# Redesigning an antibody Fv against a Cro/CI family regulator

The target is a Cro/CI family transcriptional regulator from Pseudomonadota.

Target sequence: MRSSLEAISEACRIVGGQAALSRNLGISSPTVNQWTTGIRQIPAERCPAIEKATGGAVTCEELRPDIDWAYLRGAAMRKLNVTASNL

Starting binder, numbered sequentially along its heavy (H:) and light (L:) chains: VH: QVQLVQSGAEVKKPGSSVKVSCKASGGTFSNLIISWVRQAPGQGLEYLGYIVVINGKTNYNEKFKGRVTITADKSTSTAYMELSSLRSEDTAVYYCARSRRGEYYPPGSFDVWGQGTMVTVSS VL: DVVMTQSPLSLPVTLGQPASISCRSSQSLLDDYGDTGLNWFQQRPGQSPRRLIYKVSDRDSGVPDRFSGSGSGTDFTLKISRVEAEDVGVYYCMQGLHDPLTFGQGTKLEIK

This is the structural model for those sequences.
């Protein structure tokens, strides 16, 4: 698994550069640059949009490995299972 | 509380290198960004670069790229700045400064500064 | 590089009078988090710089309330409501948003 810095750099490469990623996300190029240099941590809330922009080639798990994405991804299934149990 | 303590003054010859240390205490060193700034006598402040301690990523002011190297040692909570190919115009006080790293901390905050290290370059 | 321009560069002030320092950036300092990356530092004679104000107007811990910051976008001001003898020194603005980080030239405050 690549590091968070490698992941955001690869996301930029896939979409055509830092400027392209910033346009895709509707944010400024300085913000994306801060993520790629590591001076600011990528907000967890931005990770799904970055993953989507790369077509899934760069994942939330790579961008923020400190966050329990497996639990978050499973939450919708747990809701369905709870609803089904109540029937 | 939080402190940055730098190594002592240095006198260097042109063409040599200097390595200045910056020891952090109080708080979690791995959560820091350590930046380096210099001030020539009677002049303003000039940014050199930084290191993100947790992952070792560096970024340098292009003016100094190729001559400056910034490192960190987590085991001693110490950052280092090495400036090579010294010239007389590199005579300055060199400061380290810290910023907290996180998704909501603005970068370049420089909330704590070291005491400064005088580097004199003379023949 | 983002140019930070301070005025005046020299500021003689009578004790007890107000002081005002202007800082202008060549680009907007507003980030995508809604914060503005403009900081003010004080350097007393013979000392290292000390942060006074961050995010335009937020006073650092231990900074007297006679110091205030204001502004937006590209135009910023540091004000001292009543200058005291201990306020002698050089004041720097700094932008922390754009790479490389850049400082203003400094404003030397003196008691006349």
């Amino acid at each position: 698994m690549r590091s968070s810095l490698e992941a955001i750099s690869e996301a930029c490469r896939i979409v055509g550069g830092q400027a392209a990623l910033s346009r895709n996300l509707g944010i400024s190029s300085p913000t994306v640059n801060q993520w790629t240099t590591g001076i600011r941590q990528i907000p967890a809330e931005r990770c799904p949009a970055i993953e989507k922009a790369t077509g899934g080639a760069v994942t939330c798990e790579e961008l923020r490995p400190d966050i329990d994405w497996a639990y978050l991804r499973g939450a919708a299934m747990r809701k369905l299972n709870v609803t089904a149990s109540n029937l | 509380q939080v402190q940055l303590v730098q190594s002592g003054a240095e006198v260097k010859k042109p063409g040599s290198s200097v390595k200045v240390s910056c020891k952090a205490s109080g708080g979690t060193f791995s959560n820091l960004i350590i930046s380096w700034v210099r001030q020539a006598p009677g002049q303003g402040l000039e940014y050199l670069g930084y290191i993100v301690v947790i992952n070792g990523k560096t970024n340098y002011n292009e003016k100094f790229k190729g001559r400056v190297t910034i490192t960190a040692d987590k085991s001693t909570s110490t950052a280092y700045m090495e400036l090579s190919s010294l010239r007389s115009e590199d005579t300055a006080v060199y400061y380290c400064a810290r910023s907290r790293r996180g998704e909501y901390y603005p970068p370049g905050s420089f909330d704590v500064w070291g005491q400064g290290t005088m580097v004199t370059v003379s023949s | 590089d983002v140019v930070m321009t301070q005025s005046p560069l020299s500021l003689p002030v009578t004790l007890g009078q107000p002081a005002s320092i202007s800082c202008r950036s060549s680009q907007s300092l507003l980030d995508d988090y809604g914060d503005t990356g403009l900081n003010w530092f004080q350097q007393r004679p013979g000392q290292s710089p000390r942060r006074l104000i961050y995010k335009v107007s937020d006073r650092d811990s231990g900074v007297p309330d006679r110091f205030s910051g204001s502004g937006s976008g590209t135009d910023f001001t540091l004000k001292i409501s009543r200058v005291e003898a201990e306020d002698v020194g050089v004041y720097y603005c700094m932008q922390g948003l754009h790479d490389p980080l850049t400082f203003g030239q400094g404003t030397k405050l003196e008691i006349k």

Every structure and outcome here comes from computation rather than measurement.

## H:Arg101Lys and H:Pro107Gly

H:Arg101 hydrogen-bonds to the backbone of target Gly38 and rests on Gln41, while H:Pro107 lies against target Gln34 and Ile39. What happens to predicted affinity when they become lysine and glycine?

Prediction: It falls, and the starting binder remains the working design. No reliable binding pose emerges. Lysine's shorter reach or glycine's flexibility could be responsible.

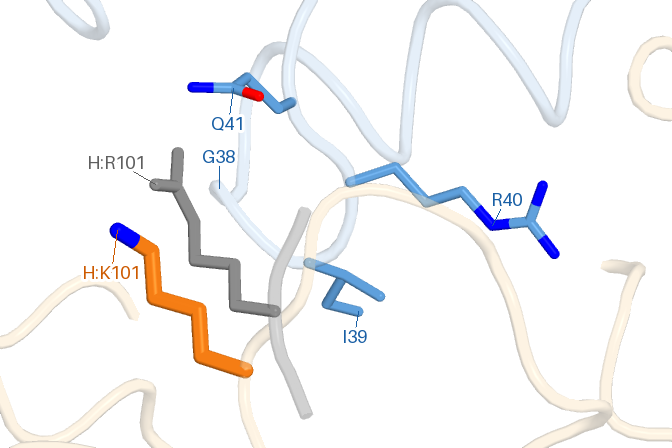
H:Arg101Lys near target Gly38, Ile39, Arg40 and Gln41, with the old side chain gray, the new one orange and target residues blue. Here and below, any dashes link polar atoms that lie close in one sampled model; the text goes by what most predictions agree on, which may be fewer bonds.

## H:Pro106Asp and L:Gly96Thr

H:Pro106 only grazes target Arg40, as L:Gly96 does target Gln34. Would you expect aspartate and threonine here to loosen the modelled hold?

Prediction: No, they tighten it, and both enter the working design. The L:Thr96 backbone hydrogen-bonds to target Gln34, while H:Asp106 still only brushes Arg40. H:Tyr50 gains a bond to the backbone of target Thr37, and H:Tyr104 meets target Pro43. Threonine may steady its loop, and aspartate may suit the nearby positive charge, but neither can be credited alone.

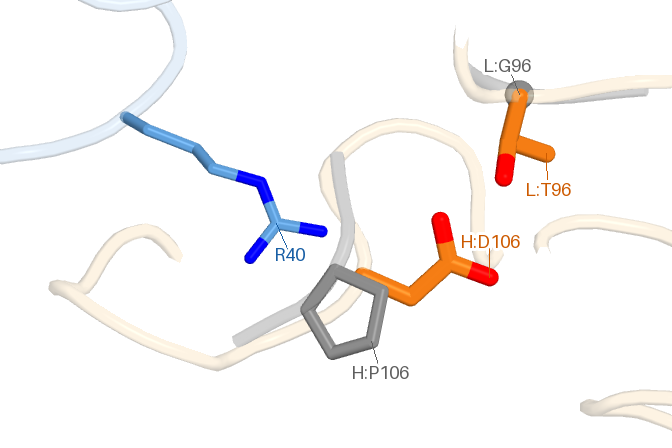
L:Gly96Thr and H:Pro106Asp, with target Arg40.

## H:Tyr105Ser

H:Tyr105 makes only glancing contact with target Arg40. Does replacing it with serine leave computed binding unchanged?

Prediction: No, binding goes down, so tyrosine stays. The serine's backbone hydrogen-bonds to Arg40, and H:Asn55 meets target Leu5. However, H:Tyr50 loses its bond to the target's Thr37 backbone and L:His98 leaves target Pro30, losses that may outweigh the gains.

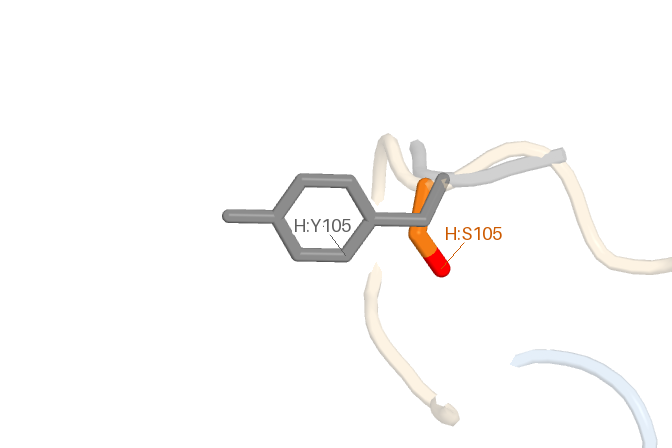
H:Tyr105Ser, with no target residue close enough to draw.

## H:Lys57Tyr, H:Pro107Tyr and L:Leu29Val

H:Lys57 lies against target Leu5 and Thr37, and H:Pro107 against Ile39 and Arg40. L:Leu29 has no lasting target contact. Judge the candidate with two tyrosines and a valine: does predicted binding drop?

Prediction: Yes, it drops sharply, and none is kept. The binder cannot be placed with confidence. The aromatic rings may crowd the interface, though the valine could also contribute.

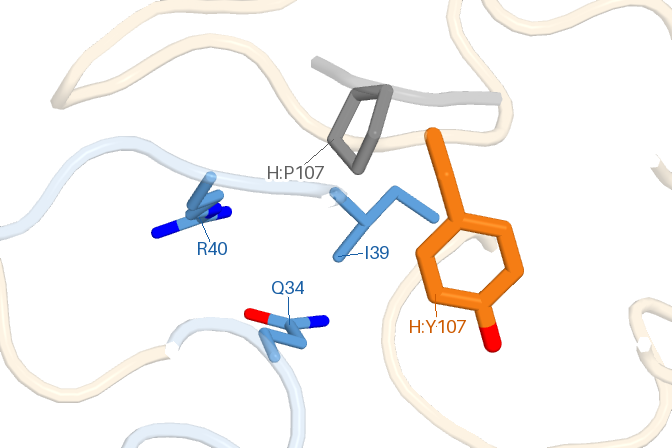
H:Pro107Tyr beside target Gln34, Ile39 and Arg40.

## L:Asp32Tyr

In CDR-L1, L:Asp32 nestles against target Ile27 and Ser28, hydrogen-bonding to Thr31 and to both the backbone and side chain of Ser28. Would a tyrosine candidate be preferred over the working design?

Prediction: No, the working design binds far better and stays. The candidate has no dependable pose. A compact carboxylate can accept several hydrogen bonds at once, which a bulky phenol probably cannot reproduce here.

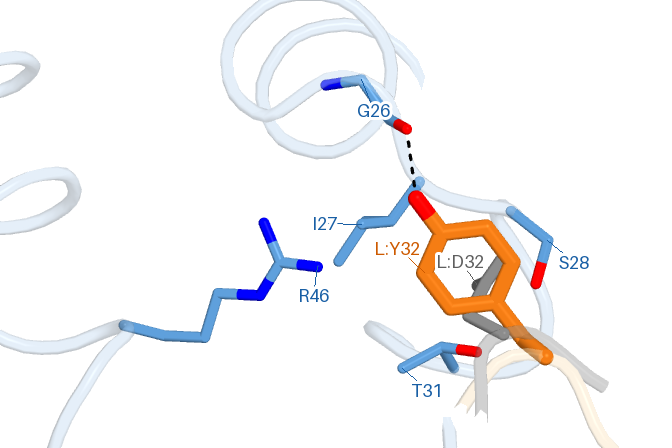
L:Asp32Tyr among target Gly26, Ile27, Ser28, Thr31 and Arg46.

## H:Gly102Asn

H:Gly102, in CDR-H3, forms a backbone-to-backbone hydrogen bond with target Gln41. What happens to modelled affinity when asparagine is introduced?

Prediction: It falls steeply, so glycine is retained. No trustworthy complex emerges. Such a close approach of backbones may depend on glycine's small size or conformational freedom.

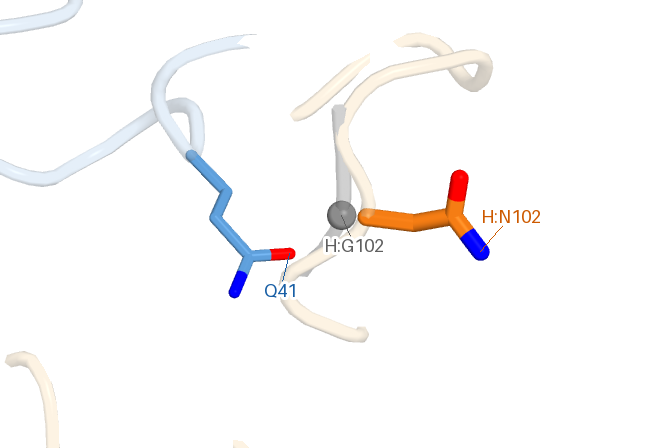
H:Gly102Asn next to target Gln41.

## L:Thr96Pro

L:Thr96, in CDR-L3, bonds to target Gln34 through its backbone. Would you expect proline to loosen the predicted hold?

Prediction: Yes, it loosens greatly, and threonine stays. The pose becomes uncertain. Proline's ring restricts the backbone and may bend the loop away from Gln34.

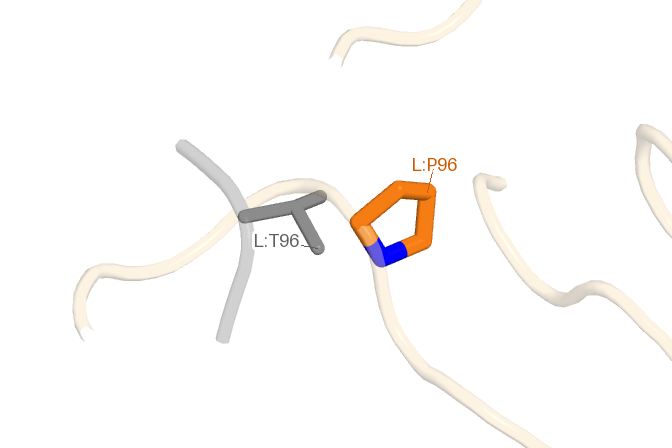
L:Thr96Pro, with no target residue near enough to show.

## H:Arg101Ser and H:Pro107Tyr

H:Arg101 bonds to the target's Gly38 backbone and touches Gln41, while H:Pro107 rests on target Ile39 and Arg40. Do serine and tyrosine leave computed binding unchanged?

Prediction: No, binding goes far down, and both are discarded. There is no reliable pose to inspect. Serine is probably too short to replace arginine's contacts, but its effect cannot be separated from the tyrosine's.

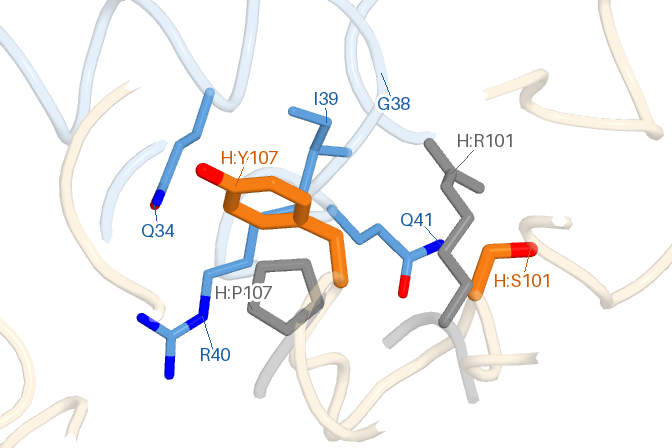
H:Arg101Ser and H:Pro107Tyr, with target Gln34 and Gly38 through Gln41.

## H:Asp106Pro and H:Pro107Tyr

H:Asp106 skims target Arg40, and neighboring H:Pro107 sits against Ile39 and Arg40. Judge the candidate that restores the starting proline and follows it with tyrosine: does modelled binding drop?

Prediction: Yes, it drops, leaving the working design as it is. H:Tyr107 touches the same target residues as its predecessor, so the ring can fit in this setting. H:Pro106 makes no steady contact, and although H:Asn55 meets target Leu5, L:Thr96 loses its bond to Gln34. The altered heavy-chain loop may disturb the light chain's fit.

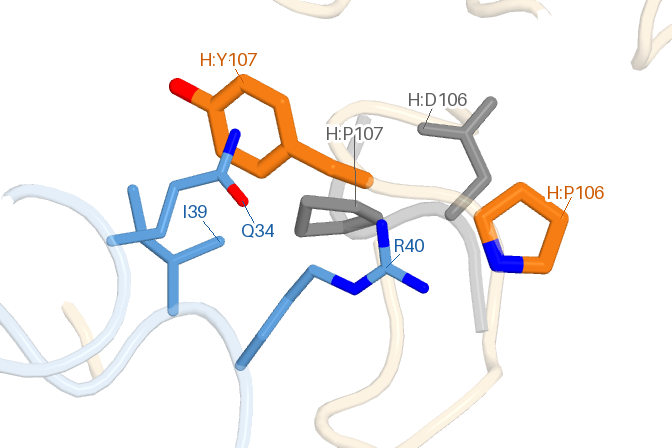
H:Pro107Tyr and H:Asp106Pro near target Gln34, Ile39 and Arg40.

## H:Val52Ile

H:Val52, in CDR-H2, just reaches target Gly38 and Ile39. Would a candidate with the larger isoleucine be preferred for engaging the target?

Prediction: No, the working design binds better and keeps its valine. Isoleucine settles against Gly38, but H:Lys57 loses contact with target Thr37 and H:Arg101 with target Gln41. The extra carbon may nudge these residues out of place.

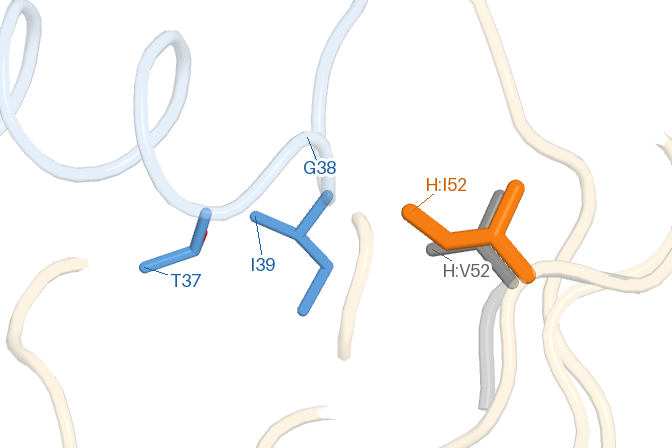
H:Val52Ile beside target Thr37, Gly38 and Ile39.

## H:Tyr104Asn and H:Asp106Gly

H:Tyr104 leans on target Pro43 and hydrogen-bonds to Glu45, while H:Asp106 grazes target Arg40. What happens to predicted affinity with asparagine and glycine in their places?

Prediction: It falls, and neither is adopted. The pose shifts: the H:Asn104 backbone bonds to target Ile39 and Arg40, H:Gly106 brushes Gln34 and Ile39, and L:Asp35 gains a salt bridge to Arg40. Yet H:Tyr50 loses its hydrogen bonds to target Thr37, and H:Lys57 leaves Leu5. The new contacts apparently cannot repay these losses and those of the replaced tyrosine.

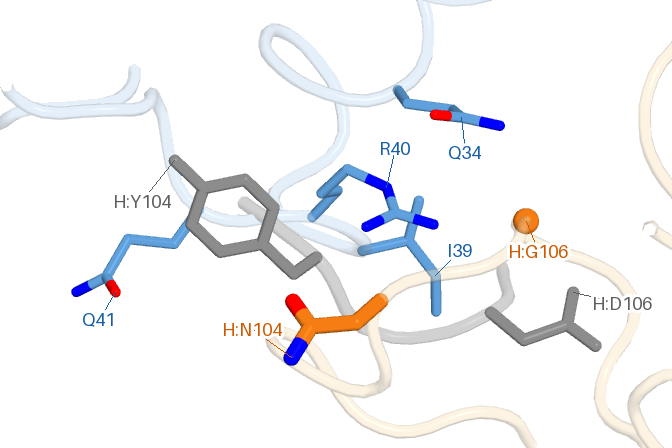
H:Tyr104Asn and H:Asp106Gly near target Gln34, Ile39, Arg40 and Gln41, with the old binder laid onto the new pose.

## L:Asp31Glu

L:Asp31, in CDR-L1, forms a salt bridge with target Arg40. Would you expect the longer glutamate to loosen the computed hold?

Prediction: No, it tightens it, and L:Glu31 joins the working design. Glutamate keeps the negative charge but touches Arg40 only lightly. The H:Tyr105 backbone gains a hydrogen bond to that arginine, while H:Pro107 loses contact with it. These exchanges do not clearly explain the gain.

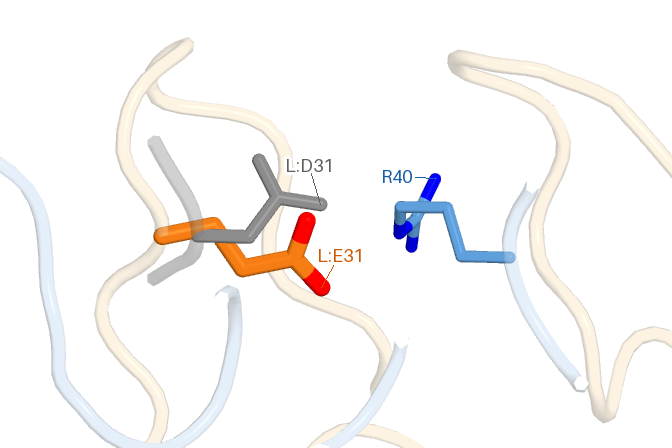
L:Asp31Glu beside target Arg40.

## H:Tyr50Leu and H:Asn55Tyr

In CDR-H2, H:Tyr50 hydrogen-bonds to the side chain and backbone of target Thr37 and lies against Ile39. H:Asn55 scarcely reaches target Leu5. Judge the candidate with leucine and tyrosine here: does predicted binding drop?

Prediction: Yes, it drops, and the pair is set aside. H:Leu50 still touches Ile39, H:Tyr55 meets Leu5, and H:Val52 settles against target Gly38 and Ile39. Leucine has no hydroxyl, however, and the added packing probably fails to offset the lost bonds to Thr37.

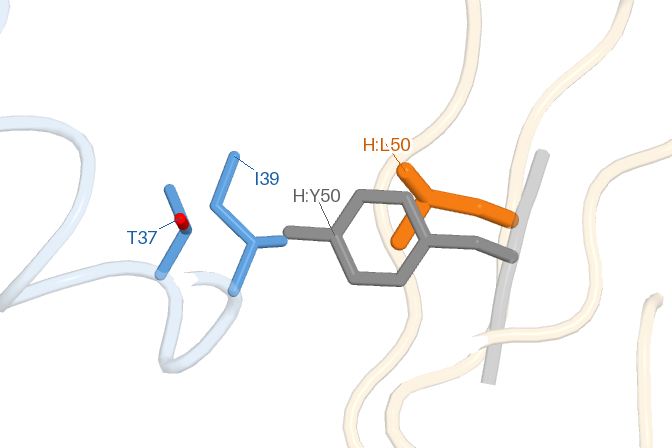
H:Tyr50Leu with target Thr37 and Ile39.

## H:Tyr104Phe and H:Tyr105Phe

H:Tyr104 touches target Pro43 and bonds to Glu45, while the H:Tyr105 backbone bonds to target Arg40. Would a candidate with phenylalanine at both positions be preferred?

Prediction: No, the working design binds much better and is retained. No convincing pose is found. Only the hydroxyls are removed, so losing the bond to Glu45 is a plausible cause, though either replacement could matter.

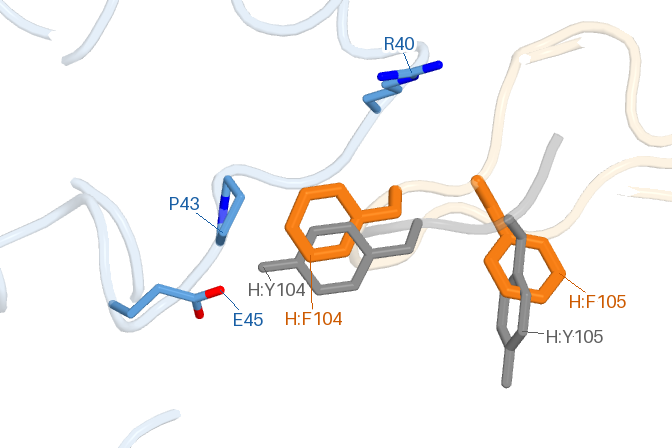
H:Tyr104Phe and H:Tyr105Phe near target Arg40, Pro43 and Glu45.

## H:Ile33Leu and L:Asp99Ala

H:Ile33, in CDR-H1, presses against target Ile39, and L:Asp99, in CDR-L3, skims target Asn33. What happens to modelled affinity when they become leucine and alanine?

Prediction: It falls sharply, and neither is carried forward. The binder's placement is unresolved. Leucine's different branching may fit Ile39 poorly, or the aspartate may help organize its loop.

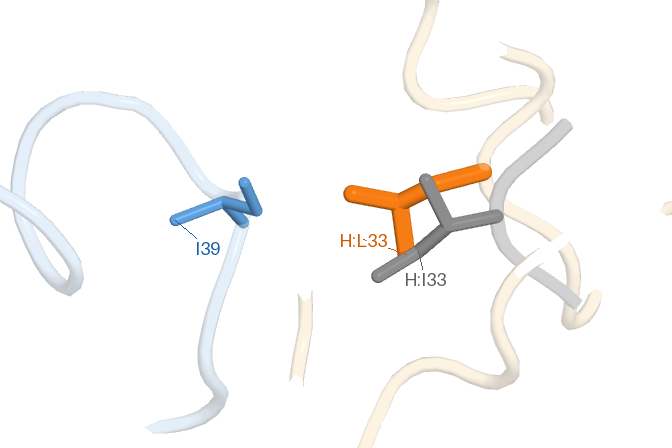
H:Ile33Leu next to target Ile39.

## H:Gly102Ser, L:Asp32Trp and L:Thr96Asn

The backbones of H:Gly102 and L:Thr96 bond to target Gln41 and Gln34, respectively. L:Asp32 touches target Ile27 and bonds to Ser28 and Thr31. Would you expect these three replacements to loosen the predicted hold?

Prediction: Yes, it loosens severely, and all are dropped. No reliable complex emerges. The earlier single replacements suggest that all three positions are sensitive, so the blame cannot be assigned to one.

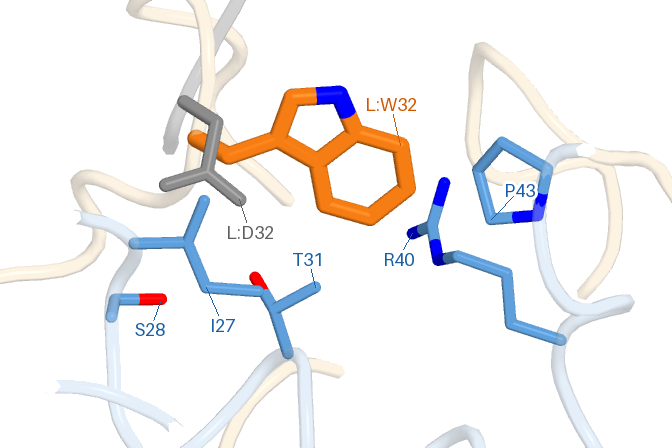
L:Asp32Trp among target Ile27, Ser28, Thr31, Arg40 and Pro43.

## H:Tyr105Ser alongside L:Glu31

With L:Glu31 in the working design, H:Tyr105 already bonds to target Arg40 through its backbone. Does serine now leave computed binding unchanged?

Prediction: No, binding goes down again, and the candidate is not kept. Serine preserves that bond, but the H:Glu103 backbone loses its own to Arg40. The ring may help support the loop's shape in this setting.

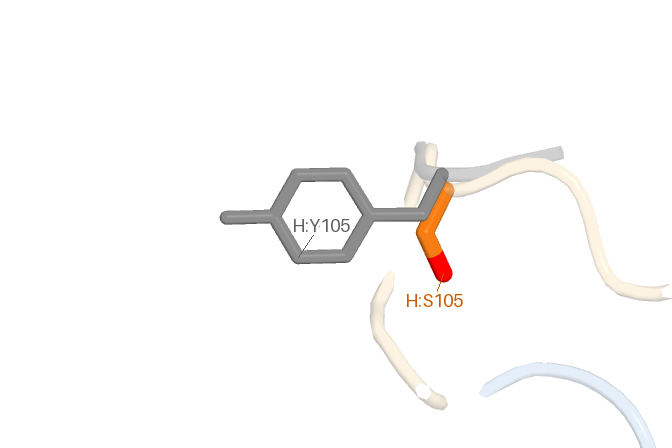
H:Tyr105Ser, with no target residue within drawing range.

## H:Asn55Pro, H:Tyr105Ser and L:Leu97Phe

H:Asn55 brushes target Leu5, and the H:Tyr105 backbone bonds to target Arg40. L:Leu97 rests on target Pro30 and bonds through its backbone to Gln34. Do proline, serine and phenylalanine leave modelled binding unchanged?

Prediction: No, binding goes up, and all three enter the working design. H:Pro55 fits against Leu5, while H:Ser105 and L:Phe97 keep their predecessors' contacts. Since serine alone is unfavorable, the gain probably comes from nonpolar packing by proline, phenylalanine or both.

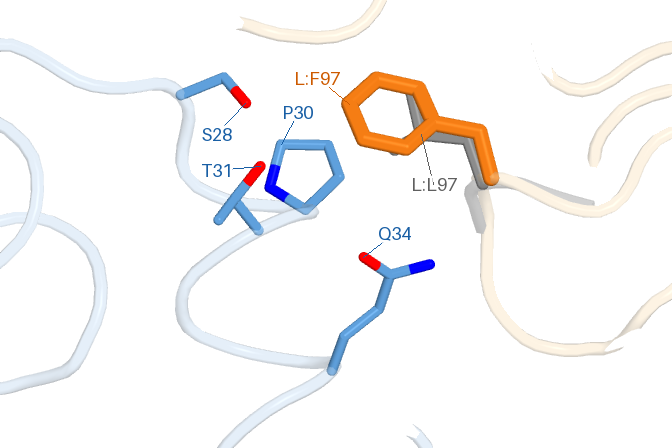
L:Leu97Phe near target Ser28, Pro30, Thr31 and Gln34.

## The resulting design

That last candidate is the best overall, with a confidently modelled interface and far better predicted binding than the start. It carries H:Asn55Pro, H:Tyr105Ser, H:Pro106Asp, L:Asp31Glu, L:Gly96Thr and L:Leu97Phe.

Final binder: VH: QVQLVQSGAEVKKPGSSVKVSCKASGGTFSNLIISWVRQAPGQGLEYLGYIVVIPGKTNYNEKFKGRVTITADKSTSTAYMELSSLRSEDTAVYYCARSRRGEYSDPGSFDVWGQGTMVTVSS VL: DVVMTQSPLSLPVTLGQPASISCRSSQSLLEDYGDTGLNWFQQRPGQSPRRLIYKVSDRDSGVPDRFSGSGSGTDFTLKISRVEAEDVGVYYCMQTFHDPLTFGQGTKLEIK

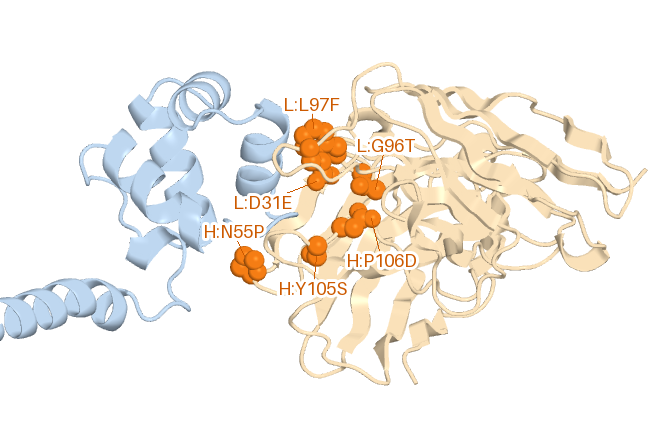
The whole final complex, with the target pale blue, the binder pale orange and side chains that differ from the start as orange spheres.

## What does this target want from a binder?

The predictions favor a CDR-H3 that follows the target from Gly38 to Glu45, largely through hydrogen bonds involving backbone. Long H:Arg101 reaches Gly38, tiny H:Gly102 pairs with Gln41, and H:Tyr104 offers a ring to Pro43 and a hydroxyl to Glu45. Acidic H:Glu103 adds a salt bridge to target Arg64. Among these, only the glycine is tested alone.

On the light chain, they favor compact L:Asp32 at target Ser28 and Thr31, and L:Glu31, which forms a salt bridge with target Arg40 in the final model. L:Thr96 and L:Phe97 present their backbones to target Gln34.

The target's nonpolar spots appear to suit nonpolar partners: H:Ile33 and H:Pro107 at Ile39, H:Pro55 at Leu5, and L:Phe97 at Pro30. H:Tyr50 both covers Ile39 and hydrogen-bonds to target Thr37.

The predictions argue against added bulk at H:Gly102, L:Asp32 or H:Val52, proline in place of L:Thr96, and H:Tyr105Ser on its own. Every combination that replaces H:Tyr50, H:Arg101, H:Tyr104 or H:Pro107 also loses predicted affinity. Here, a new contact often fails to pay for the neighboring contacts it displaces.